Antibody mutations against a Tetragenococcus PRD domain

A methionine, with its flexible, oily side chain, stands out among the helices and loops of the target, a PRD domain-containing protein from Tetragenococcus. The binder is an antibody Fv with a heavy chain (HC) and a light chain (LC), each numbered sequentially. All structures and outcomes here come from computed models of the complex and their ratings, not from measurement.

Target sequence: MEITEEAKEIIENSLYQNELRKIIEYTDDQLVSNDISLSGIQWTVLINHLKEMIDRKKEGASIPEVDSAMFSEVSSDSLLIADNIVKNIGNLSEDEKYILSIHFEAAKENN

Starting antibody: VH: QVQLKQSGPGLVQPSQSLSITCTVSGFSLTENHVHWVRQSPGKGLEWLGVILEADTTKYNTPFTSRLSINKDNSKSQVFFKMNSLQSNDTAIYYCARSRFGFGLPIQYWGQGTLVTVSA VL: DILLTQSPVILSVSPGERVSFSCRASQSLAVVLHWYQQRTNGSPRLLIKYAALLNSGIPSRFSGSGSGTDFTLSINSVESEDIADYYCQQVLQPPMTFGAGTKLELK

Predicted complex (target, then binder):
């Protein structure tokens, strides 16, 4: 996993730094297990998204409702990885998985 | 190469209907979404609706009562119809394709059709 | 509906300068925000997808950053061909919405 200076700052400035570090490690394990590789910029965007998810969990907030039909072409492995991460964080809308899965689909274009 | 060609511009009388045909090439309508977006000085870029690869449609709420999007996959054509036009419907109307496995983003756009609704 | 607010309305710059375009969303978009360029009499052209990913064929002087509610498009050295209007678009859910645009012009 390649970590930019911006990503380090996002982690260090998080209100829930220990929880964020744990979910980043879990996410990396999921990605390695599925042969998905992110660039440093892609990791920075993903880490900021994970931080926002933890903040939403803690605040009891929700994203806007997602129209799942707009994500019908997301691969089942990317959606499963996203679903696992959303469930690991906990207390989030199931719709979070659709937005999170985009990172893993975009990473497949790296190859 | 991907192209979306739209039927030509029109003058429309108030309360009449607008019909635009978008003829596509370089991709299949069974694997892609086609969006409709208009652009006007007053409201800028405004999403009107989409027809998905599986023929399901979604319309922006203000247009649901007067907008109809249909397609013919074998002819590679998408049909846009909007009823009851008024002067504030004057705009450039675009058809646009999204691809990349998600239905998003909107990567390819037609040339636009200028529609003027006479006052 | 998710409102996108772009600022400034107009950017006036000299060739070679760095410029930045701002887009703020009324709700979190995570990363589901795209940037478009539109030249006079042209159709919109996709520049940046998913906040930061450069679209194929777009010059590397363009870049995007941000997530959540605050997003930035940057051109690190403006060229005359970059004179256009620039729009952000959210694609999180229907209705997809656009910002009002920022006009880039040369001094």

Each trial is made on the baseline, the best design so far. At first this is the starting antibody, which the models cannot place reliably on the target.

1. Q: What does HC F102Y do in CDR-H3? A: It leaves the ranking about level, so the baseline stays. Tyrosine keeps the aromatic ring and adds a hydroxyl, but neither version docks convincingly enough to assign contacts.

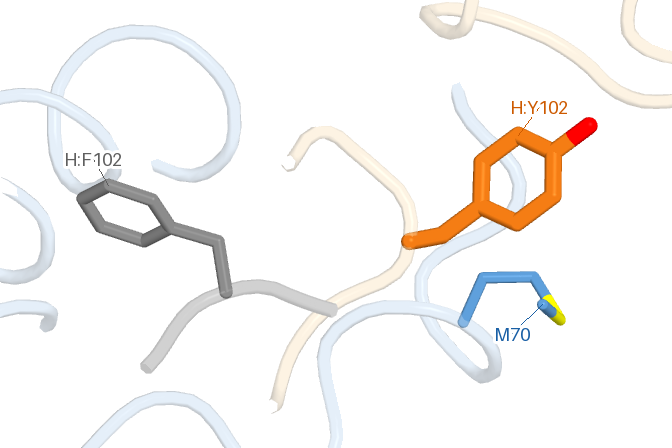
HC F102Y near target M70, with the old binder laid onto the new pose, the old side chain gray, the new one orange and target residues blue. Dashes in these pictures mark polar contacts in a single prediction; the text follows the consensus of the predictions, so the two can differ.

2. Q: How do HC E53L, LC A30M and LC Q93N fare together? A: Predicted binding is essentially unchanged, and they are set aside. CDR-H2 loses a negative charge, CDR-L1 gains a longer hydrophobic side chain, and an amide in CDR-L3 shortens. The antibody's placement remains uncertain.

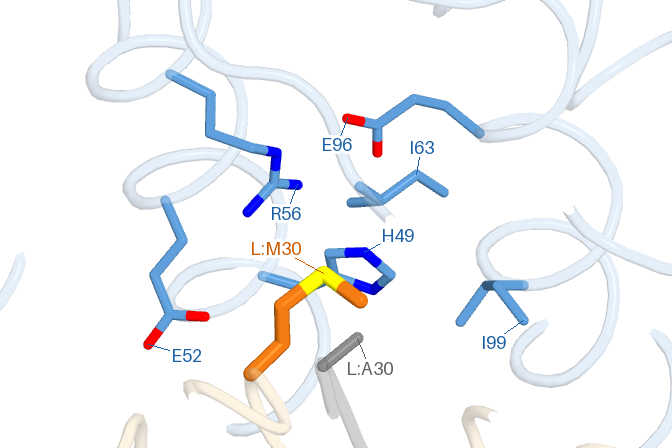
LC A30M with target H49, E52, R56, I63, E96 and I99.

3. Q: What about HC F102R with LC A30H and LC V31N? A: The design ranks lower and is dropped. Nonpolar residues in CDR-H3 and CDR-L1 all become polar or charged. Losing hydrophobic surface may be the cost, but there is no trustworthy model to confirm it.

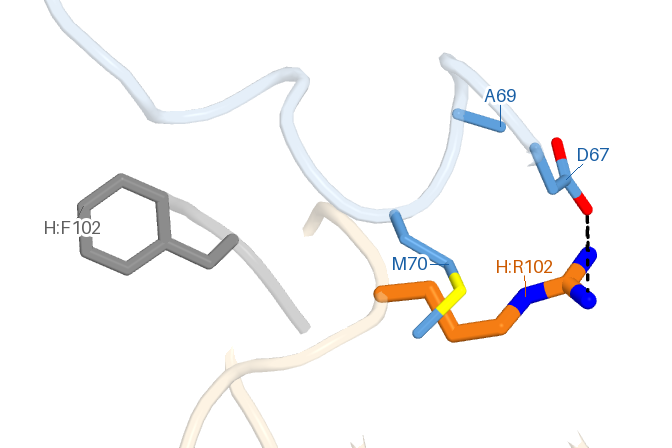
HC F102R with target D67, A69 and M70, the old binder laid onto the new pose.

4. Q: What follows from HC H33Y, HC K58S and HC G101D? A: The combination is predicted to impair binding and is discarded. CDR-H1 gets a larger ring, CDR-H2 loses a positive charge, and CDR-H3 gains a negative one. That shift could suit this acidic target poorly, though no dependable contacts test the idea.

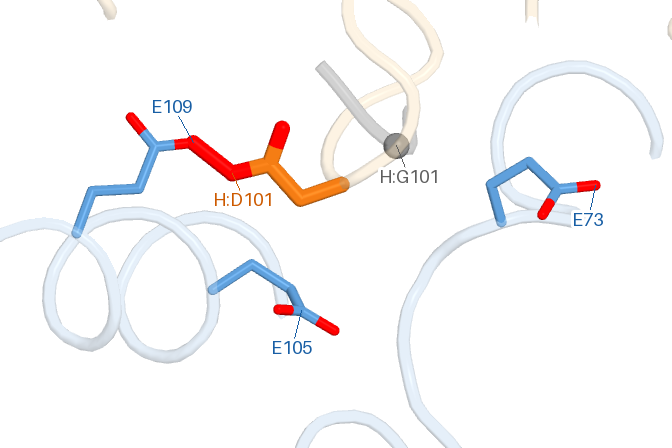
HC G101D with target E73, E105 and E109.

5. Q: What happens with HC F100V, HC G103S and HC L104A? A: The ranking holds about steady, as does the baseline. Two large hydrophobic side chains in CDR-H3 shrink, and a flexible glycine becomes serine. With the docking unresolved, this says little about their worth in a formed interface.

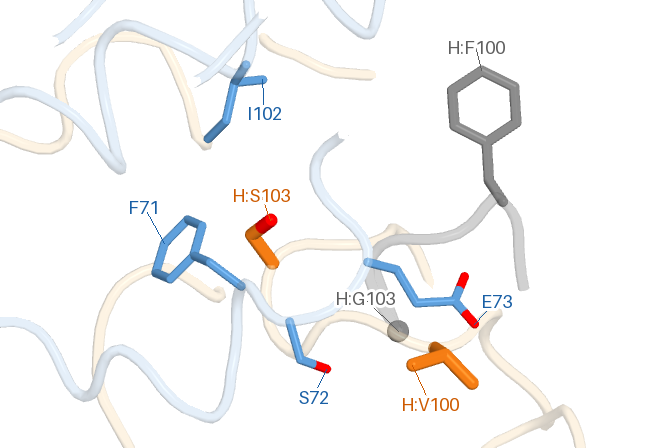
HC F100V and HC G103S with target F71, S72, E73 and I102, the old binder laid onto the new pose.

6. Q: Where do HC K58T, LC L29P and LC P94D leave the design? A: It ranks lower and is not kept. Besides the loss of the CDR-H2 lysine, a proline enters CDR-L1 and another leaves CDR-L3. Either proline mutation could reshape its loop, but the models are too uncertain to single out a cause.

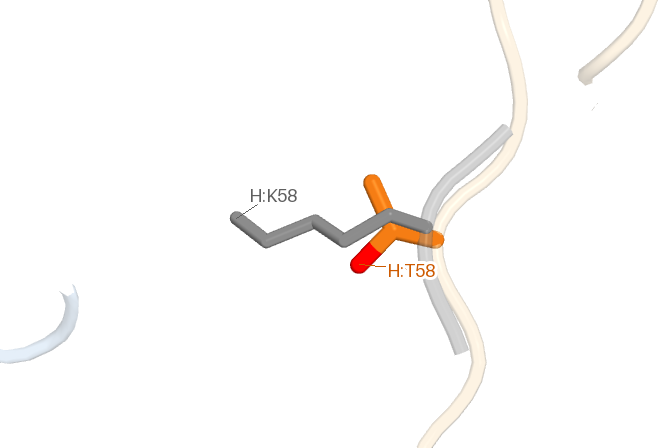
HC K58T, the old binder laid onto the new pose, with no target residue close enough to draw.

7. Q: What is the effect of LC S28G? A: Predicted binding hardly moves, and serine stays. Glycine removes a small polar side chain and allows CDR-L1 more freedom, yet no clear binding mode emerges.

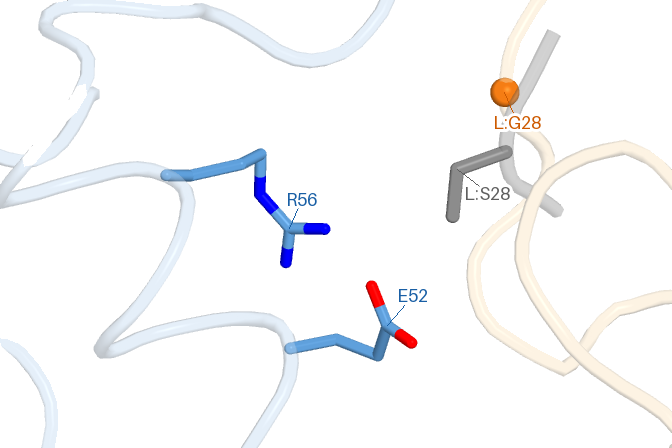
LC S28G with target E52 and R56.

8. Q: How does the set HC E53R, LC L29K and LC A52F perform? A: It is predicted to impair binding, so the baseline stands. A charge reverses in CDR-H2, lysine replaces a CDR-L1 leucine, and CDR-L2 gains a bulky ring. Both mutations of LC L29 have come in lower-ranking designs, so this leucine may support its loop, though neither was tested alone or gave reliable contacts.

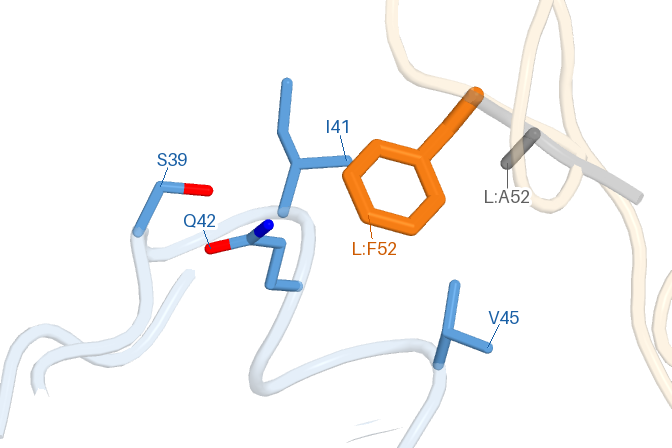
LC A52F with target S39, I41, Q42 and V45.

9. Q: What comes of HC E31K in CDR-H1? A: The design ranks about the same and is passed over. Swapping a negative charge for a positive one might seem to suit an acidic target, but here it does not settle the antibody onto a site.

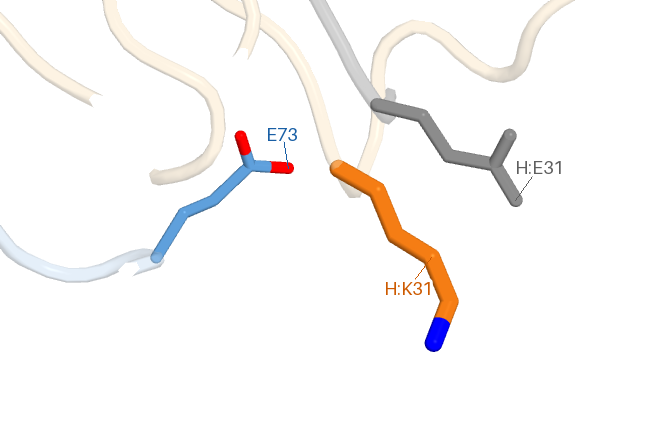
HC E31K with target E73.

10. Q: And HC F102L? A: Predicted binding is much as before, and phenylalanine stays. The complex is still poorly defined. At this stage, phenylalanine, tyrosine and leucine look interchangeable at this CDR-H3 position.

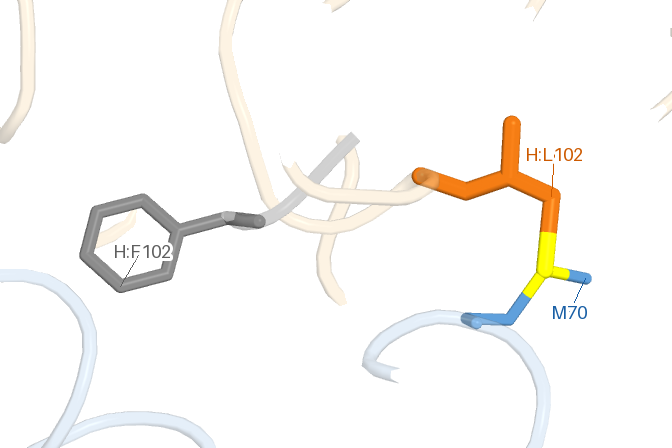
HC F102L with target M70, the old binder laid onto the new pose.

11. Q: What do HC L52I, LC L53H and LC L92F bring? A: The trio ranks lower and is abandoned. Leucines in CDR-H2, CDR-L2 and CDR-L3 give way to a branched isomer, a polar ring and a larger hydrophobic ring, respectively. No credible contacts explain the decline.

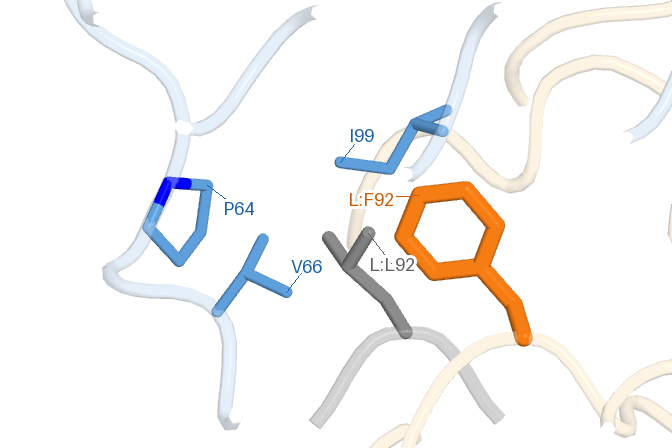
LC L92F with target P64, V66 and I99.

12. Q: How does HC L104I compare with the baseline? A: The two rank about evenly, so leucine remains. The mutation shifts a branch point in CDR-H3 while preserving size and hydrophobicity, and the antibody's position stays unclear.

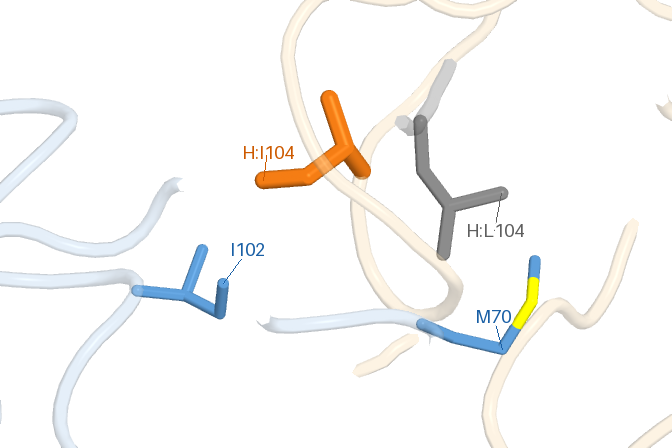
HC L104I with target M70 and I102.

13. Q: What does LC L53E do in CDR-L2? A: It is predicted to improve binding and enters the baseline. With leucine there was no reliable placement. Now the antibody docks, with the glutamate just grazing Q42 on a target helix. A carboxylate is a plausible partner for glutamine's amide, but so light a touch does not fully explain the gain.

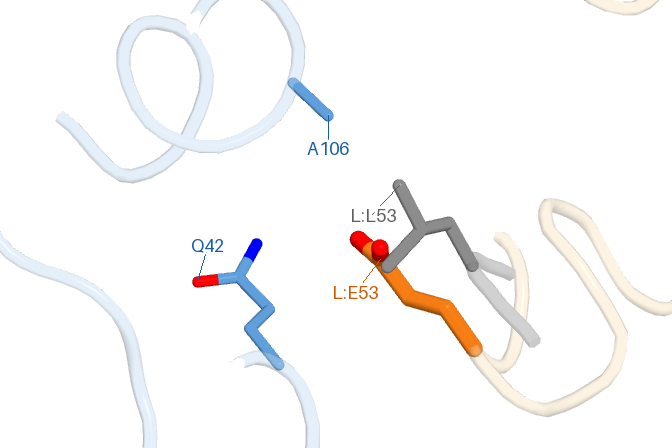
LC L53E with target Q42 and A106.

14. Q: What results from LC V31F in CDR-L1? A: The design ranks far higher and becomes the baseline. Valine rested against target H49, whereas phenylalanine reaches target V45, H49, I102 and H103. The broad ring probably fills space among these helical side chains that valine could not span. Elsewhere, LC A52 settles against target I41, and LC E53 now presses against target Q42 and hydrogen bonds to it. The design gains despite losing a salt bridge from HC K58 to target D67 and the contact of LC L92 with target P64.

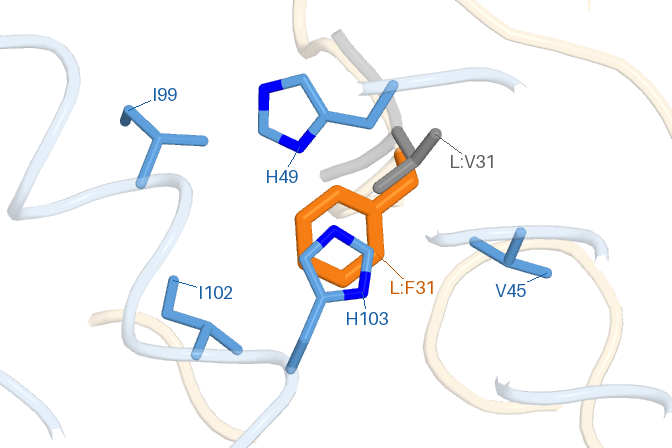
LC V31F with target V45, H49, I99, I102 and H103.

15. Q: What is the outcome of HC H33N, HC G101Y and LC V32L? A: Together they are predicted to improve binding, and all are carried forward. In CDR-H1, asparagine keeps histidine's hydrogen bond to target E73 but gives up its close packing there. In CDR-H3, glycine only brushed E73, while tyrosine lies against target M70 and has a backbone hydrogen bond with E73. In CDR-L1, valine met target I102, and the longer leucine reaches target I99 as well. HC L104 also gains contact with target I102, while HC K58 leaves M70. Better coverage of hydrophobic surface is a likely reason, but no single mutation can be credited.

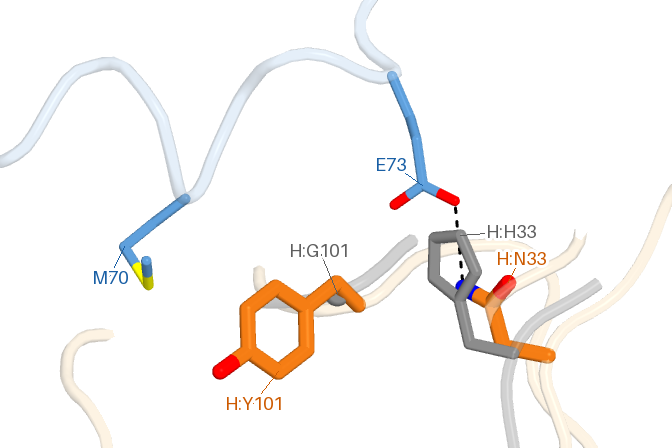
HC G101Y and HC H33N with target M70 and E73.

16. Q: What difference does LC A30I make? A: The ranking is nearly unchanged, so alanine stays. Alanine skimmed target I99, while isoleucine sits against both I99 and target H49. The added contact brings no clear benefit, perhaps because neighboring CDR-L1 residues already engage that surface.

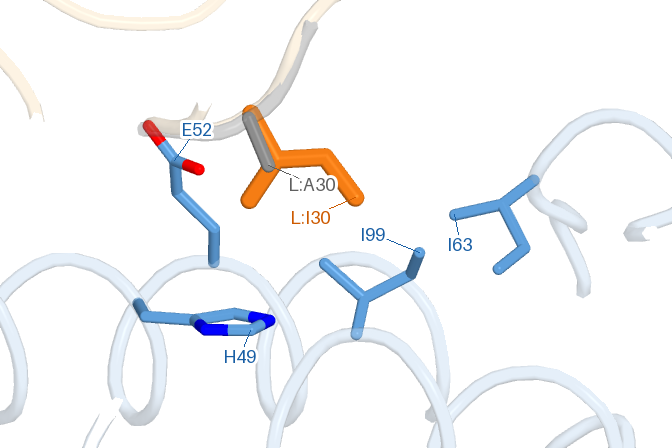
LC A30I with target H49, E52, I63 and I99.

17. Q: What happens with LC L92E in CDR-L3? A: It is predicted to impair binding severely and is rejected. Leucine nestled against target I99, but glutamate makes only glancing contact with I99 and target F71. The likely cost is lost hydrophobic packing, plus a charge beside nonpolar residues that cannot replace the water around it.

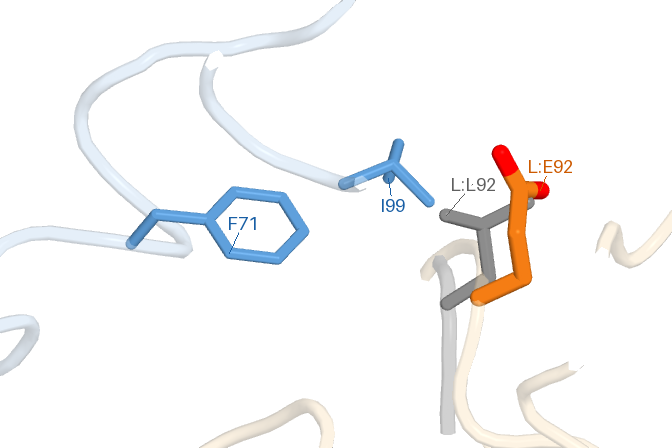
LC L92E with target F71 and I99.

The best design is the one from trial 15, carrying HC H33N and G101Y with LC V31F, V32L and L53E. It ranks far higher than the start, and its interface is modelled with confidence.

Final antibody: VH: QVQLKQSGPGLVQPSQSLSITCTVSGFSLTENNVHWVRQSPGKGLEWLGVILEADTTKYNTPFTSRLSINKDNSKSQVFFKMNSLQSNDTAIYYCARSRFYFGLPIQYWGQGTLVTVSA VL: DILLTQSPVILSVSPGERVSFSCRASQSLAFLLHWYQQRTNGSPRLLIKYAAELNSGIPSRFSGSGSGTDFTLSINSVESEDIADYYCQQVLQPPMTFGAGTKLELK

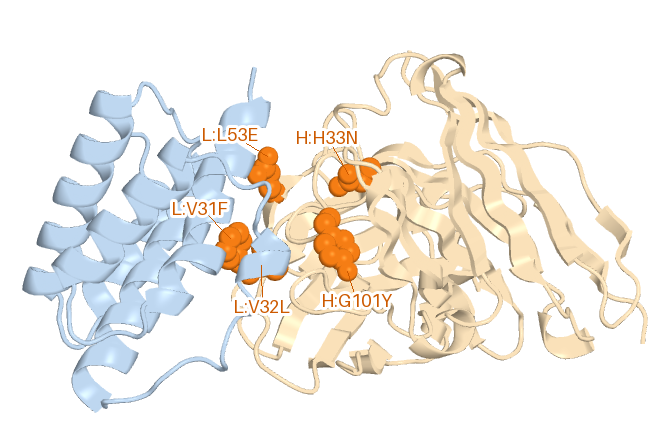
The whole final complex, with the target pale blue, the binder pale orange and side chains that differ from the start as orange spheres.

The predictions favor hydrophobic coverage of the helical patch around target V45, H49, I99, I102 and H103. An aromatic ring at LC 31 touches all of these in the final model and has the strongest support from a single mutation. Leucines at LC 32, LC 92 and HC 104, along with LC Y50, extend the coverage of I99 or I102. Target M70 draws further nonpolar contact from HC Y101, HC F102 and LC P94, while HC F100 lies against target E73, V74 and E105.

Around these contacts, the models favor matched polar partners. Glutamate at LC 53 pairs with target Q42, HC N33 hydrogen bonds to target E73, and HC R99 forms a salt bridge with target E109. In the framework, LC S67 hydrogen bonds to target N48 and E52. Of these, only LC 53 was tested alone. HC E53 remains near the like-charged target E73, a possible repulsion that was never probed in a well-defined complex.

The clearest thing to avoid is a negative charge at LC 92, beside target F71 and I99. Extra bulk at LC 30 offers no predicted gain, and replacing LC L29 calls for caution, although that evidence comes only from combined mutations.